# Nanobody swaps at a fungal cofilin interface

The target is cofilin, an actin-binding protein, from the fungal family Mortierellaceae. The nanobody's site combines a largely hydrophobic helix face with neighboring strands and loops that carry polar and charged groups.

Target sequence: MSSKEIRANGSQRFVVPKRHQMKASSGVQVAPDCLETYQSLKTQKQLKYIIFKITDDKKSIVLDKTGVDDKSLDSVKKYEAFVNELPQNDCRLAVYDFDYILEDDATKTQGQRNKIVFFFWAPDDGASIKAKMLYASSKDALRKTLVGAGPDVQGNDLAGVAYESVLDKIMRSK

Starting nanobody: QVQLQESGGGLVQAGGSLRLSCAASGNISGINFMGWYRQAPGKEREFVAAIERSGSTLYADSVKGRFTISRDNAKNTVYLQMNSLKPEDTAVYYCASGLFEYWGQGTQVTVSS

Predicted structure:
Amino acid sequence: MSSKEIRANGSQRFVVPKRHQMKASSGVQVAPDCLETYQSLKTQKQLKYIIFKITDDKKSIVLDKTGVDDKSLDSVKKYEAFVNELPQNDCRLAVYDFDYILEDDATKTQGQRNKIVFFFWAPDDGASIKAKMLYASSKDALRKTLVGAGPDVQGNDLAGVAYESVLDKIMRSK
Amino acid sequence: QVQLQESGGGLVQAGGSLRLSCAASGNISGINFMGWYRQAPGKEREFVAAIERSGSTLYADSVKGRFTISRDNAKNTVYLQMNSLKPEDTAVYYCASGLFEYWGQGTQVTVSS
């Protein structure tokens, strides 16, 4: 993936396979209320998470579930409640407003941070290969509308979406 | 990071056979899905075949019965055996893993009539 090995003709910036327009698109359309609901999470802070699904006719990405912030739970328990809504036998796309505590080493103070994380949930042992392919080829149609979402996480099992695993990915992307 | 290296492409006459290989390296412990896509000039990329660590496979209708995907988990290598090749199979063949997260650079397959 490094731009250096992608520079087949000696340039790491602009000879990469990404210029080949290698689009694996299913042609699904994003239902209009998906973006409206995303704004409730991103700007209005009315939602903690949104889970999206592809309709049975395979033509649309639509809302599946939403959740609000349960302020009675700590950050890990809030997140686990979201993860518990992901199906074990199918794929989903999702966003979660991920909160965590960051300590400033110089001052020894702590501050809460939030990062909107985009999830592609594709369980290895539960979802069919057809479902995984459909969602994988559809996710970019939704992802490109979610301006302001930070890291992308592909979850293939519960370990891959564990709180600490996602936090680690957030910290490495800074 | 996962690196994918394809090999085995070339020129072959219609009715002939080729075997493509895709070797994965790097941080591969979580890789379940591996597969092949192809892109002919002027066309969109299309799915060819995929295989999961379990051995479950999926094929595009256009290649069923002619192509066989297999994997060697010890070598982290996936193979595409292509038999009864047709001029319509001419394309650049790409290896992919991680459900489109990682891609190889492609290998040219040309089937002459």

All structures and binding changes here come from a computer model that judges predicted interfaces; none is measured. Numbering is sequential along each chain and follows no antibody scheme.

Cofilin's helix presents Ile129, Lys130, Lys132, Met133 and Ala136, with Phe120 and Gln154 on strands and Met22 and Asp124 in loops. The nanobody meets this surface with its three binding loops (CDR1 to CDR3) and part of its framework. Each mutant is compared with the parent, the best design so far.

## 1. E52M

The nanobody's Glu52, in CDR2, rests against cofilin's Ile129 and forms a salt bridge with Lys132. Swapping it for methionine gives a large predicted loss, and the starting design remains the parent.

The mutant cannot be placed reliably on the target, so its contacts are unknown. Methionine offers hydrophobic surface but no charge, which suggests that pairing with the lysine is important here.

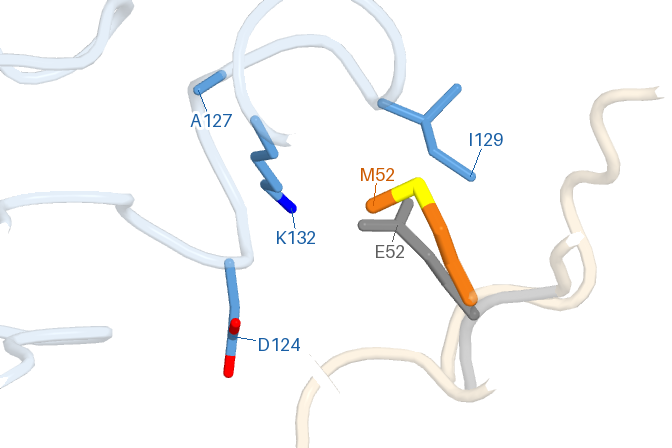
E52M laid onto the parent's pose, with the old side chain in gray, the new one in orange, and cofilin's Asp124, Ala127, Ile129 and Lys132 in blue. Throughout, dashed lines are the polar contacts of just the one model drawn; some don't hold up in repeat predictions, and the text doesn't count them.

## 2. F33Y, L99V, F100Y

Phe33 in CDR1 lies against cofilin's Met133. In CDR3, Leu99 contacts the target's Phe120 and Lys132, while Phe100 covers its Met133, Ala136 and Ser137. Together the swaps are predicted to be very damaging, and none is kept.

No dependable pose emerges. The tyrosines may bring hydroxyls onto a surface poorly suited to them, and valine has less reach than leucine, but these effects cannot be separated.

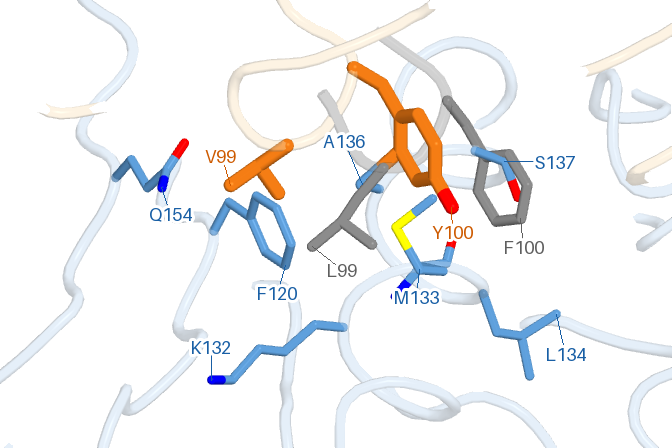
L99V and F100Y with cofilin's Phe120, Lys132, Met133, Ala136 and Ser137.

## 3. N32S

Asn32 in CDR1 sits against cofilin's Asp124 and hydrogen-bonds to it. With serine there, the nanobody is predicted to bind worse, so asparagine stays.

Ser32 keeps both interactions in a shifted pose, and the nanobody's Phe33, Ala50 and Leu99 newly touch the target's Lys132, Ile129 and Gln154, respectively. These contacts do not explain the loss. Possibly the shorter side chain reaches the aspartate only at a cost to the overall fit.

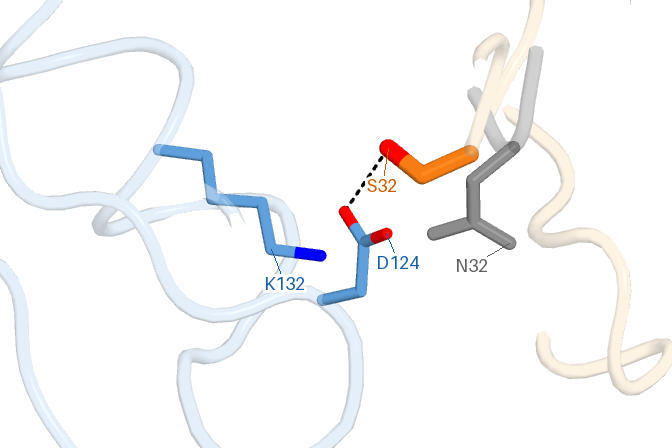
N32S beside cofilin's Asp124 and Lys132, with the parent laid onto the new pose.

## 4. I28T

Ile28 in CDR1 has no lasting contact with cofilin. Computed binding goes up with threonine, and this mutant becomes the parent.

Thr28 makes no lasting contact either. The pose moves, and the framework's Arg45 stops packing against the target's Met22. Neither accounts for the gain, though a smaller, more polar residue might change how the loop sits.

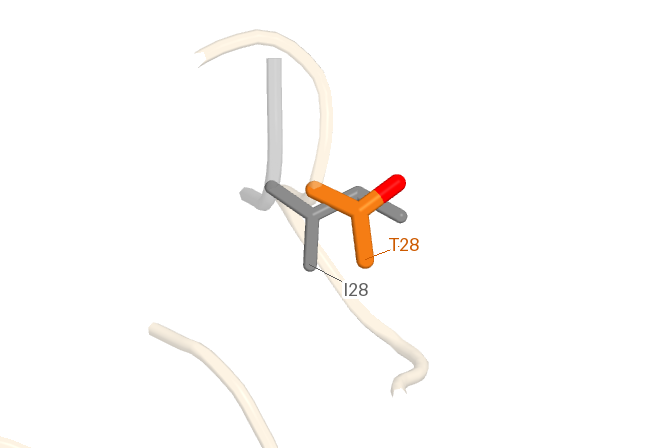
I28T, with no cofilin residue near enough to be drawn.

## 5. L58P, F100L, E101Q

In this parent, CDR2's Leu58 leans on cofilin's Ile129 and Lys130. In CDR3, Phe100 contacts the target's Ala136, and Glu101 grazes its Gln154. The mutant is predicted to bind far worse and is dropped.

Its placement is too uncertain to assign contacts. Proline could distort the backbone, leucine gives up aromatic surface, and glutamine removes a charge; any of these might contribute.

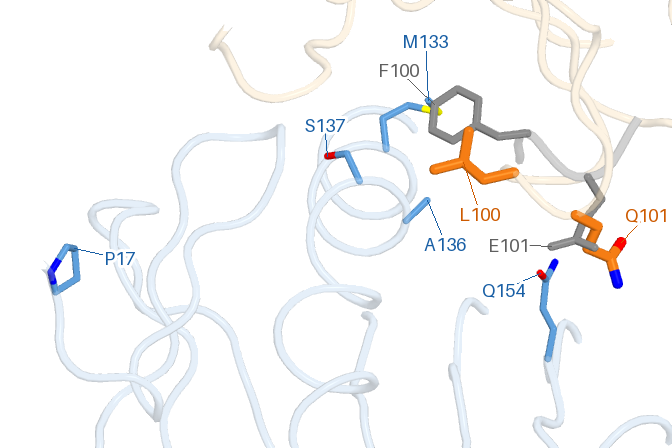
F100L and E101Q with cofilin's Pro17, Met133, Ala136, Ser137 and Gln154.

## 6. S29R

Ser29 in CDR1 makes no consistent contact with the target. Arginine is predicted to be tolerated, with binding about the same, and the parent is retained.

Although the pose shifts, Arg29 finds no steady partner. A long, charged side chain can probably remain in solvent here at little cost or benefit.

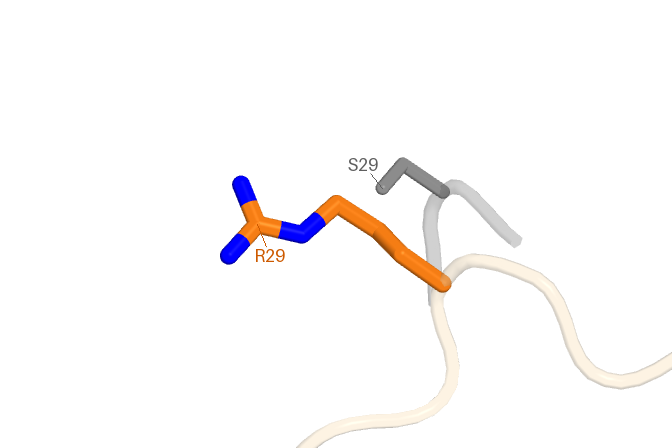
S29R, with no cofilin residue within drawing distance.

## 7. R53Y

Arg53 in CDR2 only brushes cofilin's Asp124. Tyrosine brings a predicted loss and is not carried forward.

Tyr53 has no stable target contact. In the altered pose, the nanobody's Arg45 returns to cofilin's Met22, and the backbone of its Gly98 hydrogen-bonds to cofilin's Gln154. A loss despite these additions suggests that arginine's positive charge is useful near the aspartate, even without a salt bridge.

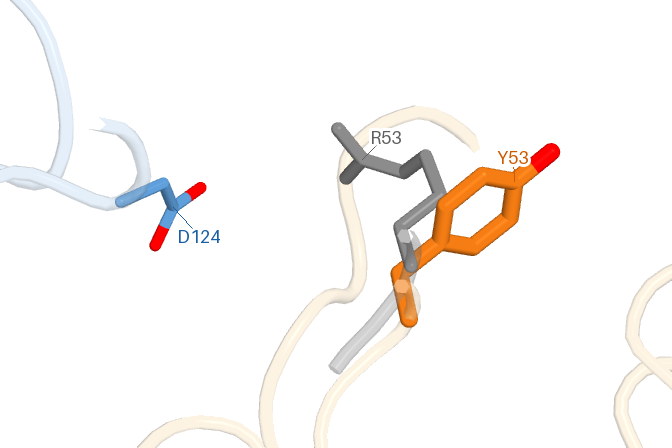
R53Y next to cofilin's Asp124.

## 8. I31A, S54N, L58I

Neither Ile31 in CDR1 nor Ser54 in CDR2 steadily touches the target, while Leu58 lies on cofilin's Ile129 and Lys130. The combination is predicted to be advantageous, and all three swaps enter the parent.

Ala31 and Asn54 still lack steady partners, but Ile58 also reaches the target's Met133. As the pose adjusts, the nanobody's Glu52 settles against cofilin's Lys132, Ser56 meets cofilin's Ile129, and the Gly98 backbone bonds to cofilin's Gln154. A closer fit along the helix may explain the gain, which cannot be assigned to any one swap.

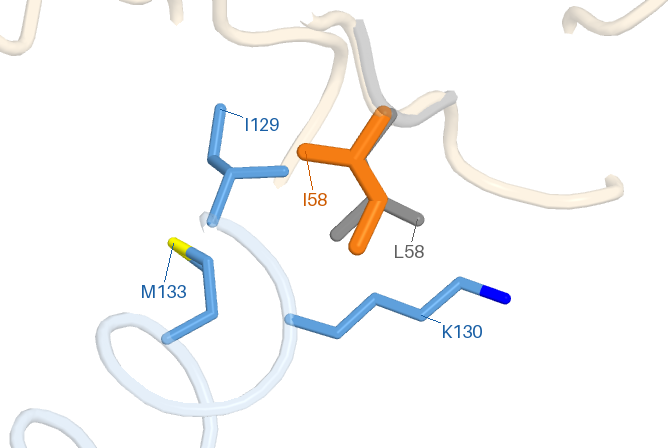
L58I with cofilin's Ile129, Lys130 and Met133, the earlier binder laid onto the new pose.

## 9. G98S

Gly98 in CDR3 hydrogen-bonds through its backbone to cofilin's Gln154. Serine leaves computed binding essentially unchanged, so the parent keeps glycine.

The backbone bond persists, and the hydroxyl adds no contact. There appears to be room for a small side chain, but nothing for it to do in this pose.

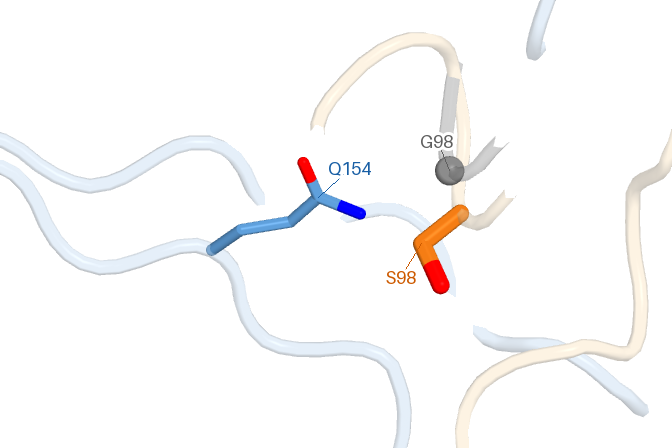
G98S beside cofilin's Gln154.

## 10. S29R, G30L, G98S

Ser29 and Gly30 in CDR1 have no regular target partners, and Gly98 has its backbone bond to cofilin's Gln154. Swapping all three yields a predicted gain, making this mutant the parent.

The nanobody repositions, and Arg29 forms a salt bridge with cofilin's Asp157 while Leu30 skims cofilin's Asn156. Ser98 keeps the backbone bond and adds hydrogen bonds to the target's Gln154 and Asn156.

S29R alone is neutral in an earlier parent, as is G98S in mutant 9. Leu30 may reshape CDR1 so that both can engage this polar patch, or the arginine and serine may support each other. No mutant isolates G30L to settle the question.

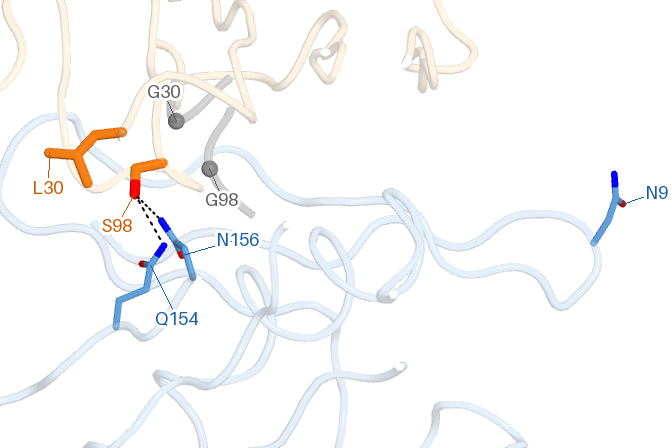
G98S and G30L with cofilin's Asn9, Gln154 and Asn156.

## 11. I58L

Ile58 in CDR2 contacts cofilin's Ile129, Lys130 and Met133. Restoring the original leucine makes no appreciable difference to predicted binding, and isoleucine stays.

Leucine touches the same residues despite a change in pose. Either branched hydrophobic side chain seems to serve, which hints that L58I alone is not the source of the gain in mutant 8.

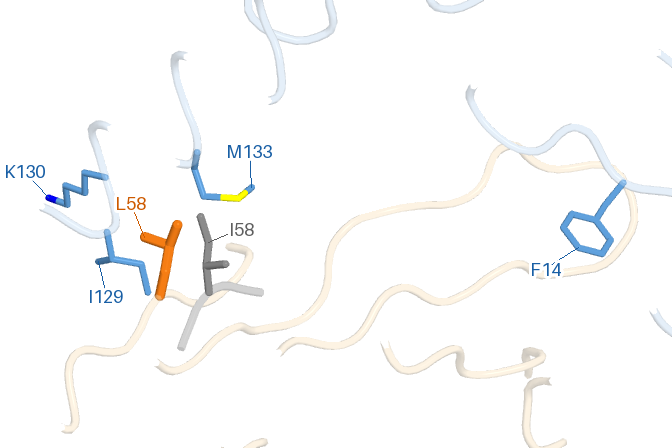
I58L with cofilin's Phe14, Ile129, Lys130 and Met133.

## 12. S56M

Ser56 in CDR2 sits against cofilin's Ile129. Computed binding goes down sharply with methionine, and the swap is discarded.

The pose changes, leaving Met56 in only glancing contact with that isoleucine. A hydrophobic neighbor does not guarantee room for a longer hydrophobic side chain, and serine's small size may be what lets CDR2 lie close to the helix.

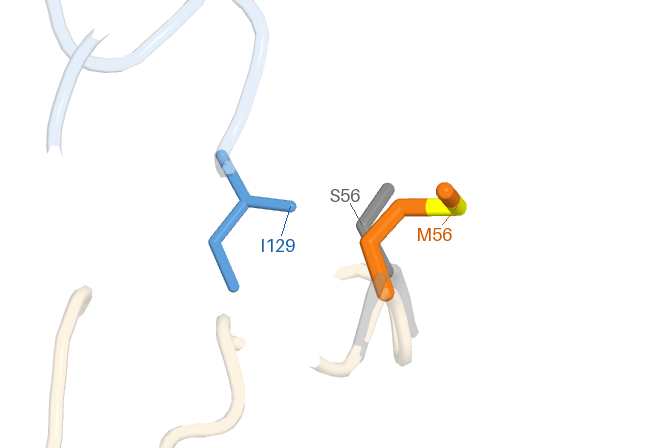
S56M beside cofilin's Ile129.

## 13. F33M, S98L, E101H

The parent's Phe33 covers cofilin's Ile129 and Met133. Its Ser98 hydrogen-bonds to the target's Gln154 and Asn156, and its Glu101 rests on that same glutamine. This set is predicted to be severely damaging, so the parent stands.

Met33 keeps the helix contacts and adds cofilin's Lys132. Leu98 trades its hydrogen bonds for contact with the target's Met133, and His101 only grazes the target's Lys139. The shifted nanobody also loses the Arg29 salt bridge, along with the packing of Asn32 and Ile58 against cofilin's Asp124 and Met133, respectively. Disruption of the polar contacts is a plausible cause, though no single swap can be blamed.

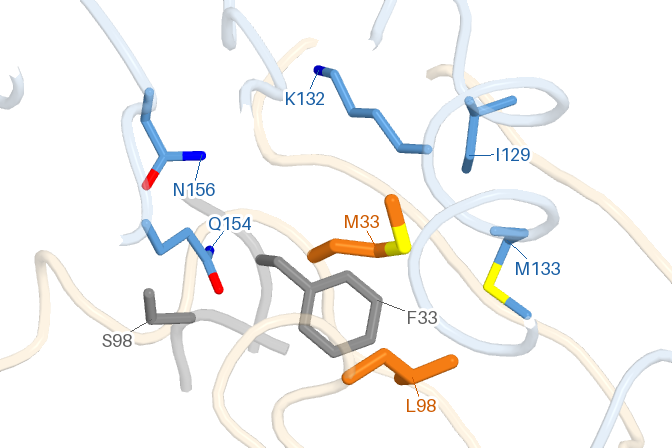
F33M and S98L with cofilin's Ile129, Lys132, Met133, Gln154 and Asn156.

## 14. L99K

Leu99 in CDR3 nestles against cofilin's Phe120 and Lys132. The lysine mutant is predicted to bind much worse, and leucine is retained.

The model finds no convincing pose. The swap would put a positive charge in a hydrophobic spot beside the target's own lysine, so the cost of shedding water and charge repulsion are both likely reasons.

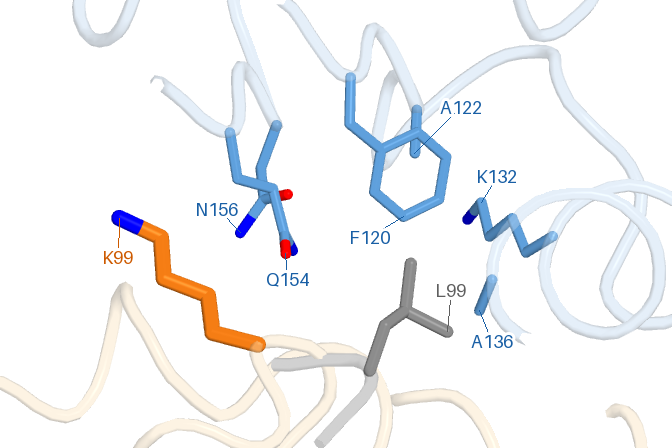
L99K laid onto the parent's pose, among cofilin's Phe120, Ala122, Lys132, Ala136, Gln154 and Asn156.

## 15. N32G, I58N, S98F

The nanobody's Asn32 bonds to cofilin's Asp124, and its Ile58 lies on the target's Ile129, Lys130 and Met133. Its Ser98 bonds to cofilin's Gln154 and Asn156. The result is a large predicted loss, and none of the swaps is adopted.

Gly32 lets go of the aspartate, and Asn58 loses the target's Lys130. Phe98 keeps the backbone bond but replaces the other hydrogen bonds with packing. In the new pose, Glu52 bonds to the backbone of cofilin's Ile129, Leu99 touches cofilin's Gln154, and Glu101 leaves that glutamine for a salt bridge with cofilin's Lys139. These additions apparently fail to offset the lost interactions, and each swap's share is unknown.

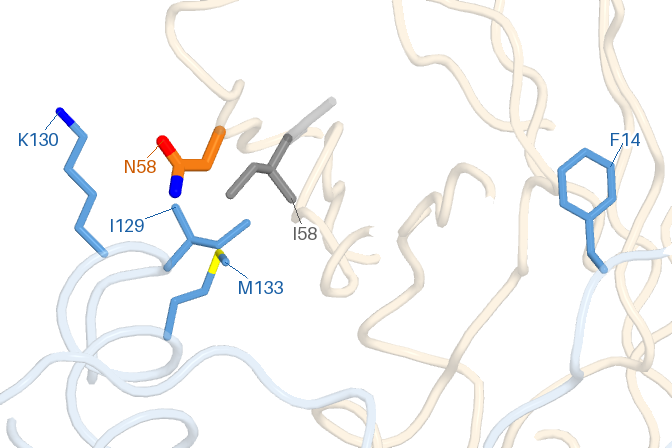
I58N with cofilin's Phe14, Ile129, Lys130 and Met133.

## The resulting design

Mutant 10 is the best overall, carrying I28T, S29R, G30L, I31A, S54N, L58I and G98S. It is predicted to bind far better than the starting nanobody, and its interface is modelled with confidence.

Final sequence: QVQLQESGGGLVQAGGSLRLSCAASGNTRLANFMGWYRQAPGKEREFVAAIERNGSTIYADSVKGRFTISRDNAKNTVYLQMNSLKPEDTAVYYCASSLFEYWGQGTQVTVSS

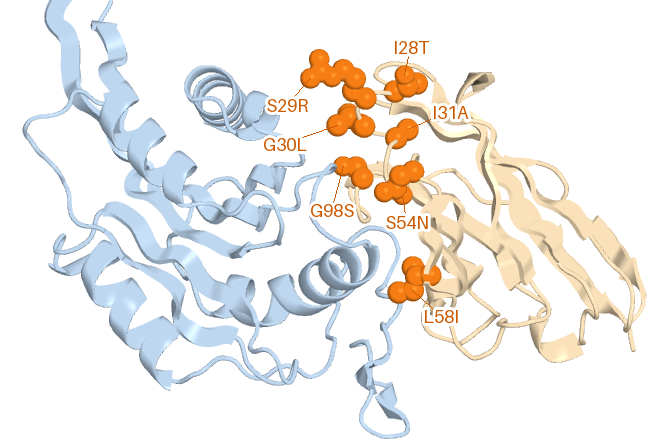
The final complex, with cofilin in pale blue, the nanobody in pale orange, and side chains that differ from the start as orange spheres.

## What this cofilin wants from a binder

The predictions favor hydrophobic cover for cofilin's Ile129, Met133, Ala136 and Phe120, supplied by the binder's Phe33, Phe47, Leu99, Phe100 and either isoleucine or leucine at 58. The need for Phe33 and Phe100 is less certain, since they change only alongside other swaps. Phe47 is untested, as are the framework's Tyr37, Arg45 and Trp103, which cover the target's loop residues Val16, Arg19 and Met22.

Around this core, the predictions favor complementary polar groups on the binder: glutamate at 52 for cofilin's Lys132, and asparagine at 32 and arginine at 53 near its Asp124. Arginine at 29 and serine at 98 engage the target's Asp157, Gln154 and Asn156, although their predicted benefit appears only when they arrive together with Leu30. Loop residues without steady contacts, such as the binder's Thr28, can also matter.

The changes to avoid, by these predictions, are a positive charge at binder position 99, loss of the acid at 52 or the base at 53, a shorter side chain at 32, and a long one at 56. Bulky hydrophobic residues at 98 and proline or asparagine at 58 are also suspect, though that evidence comes only from combined swaps.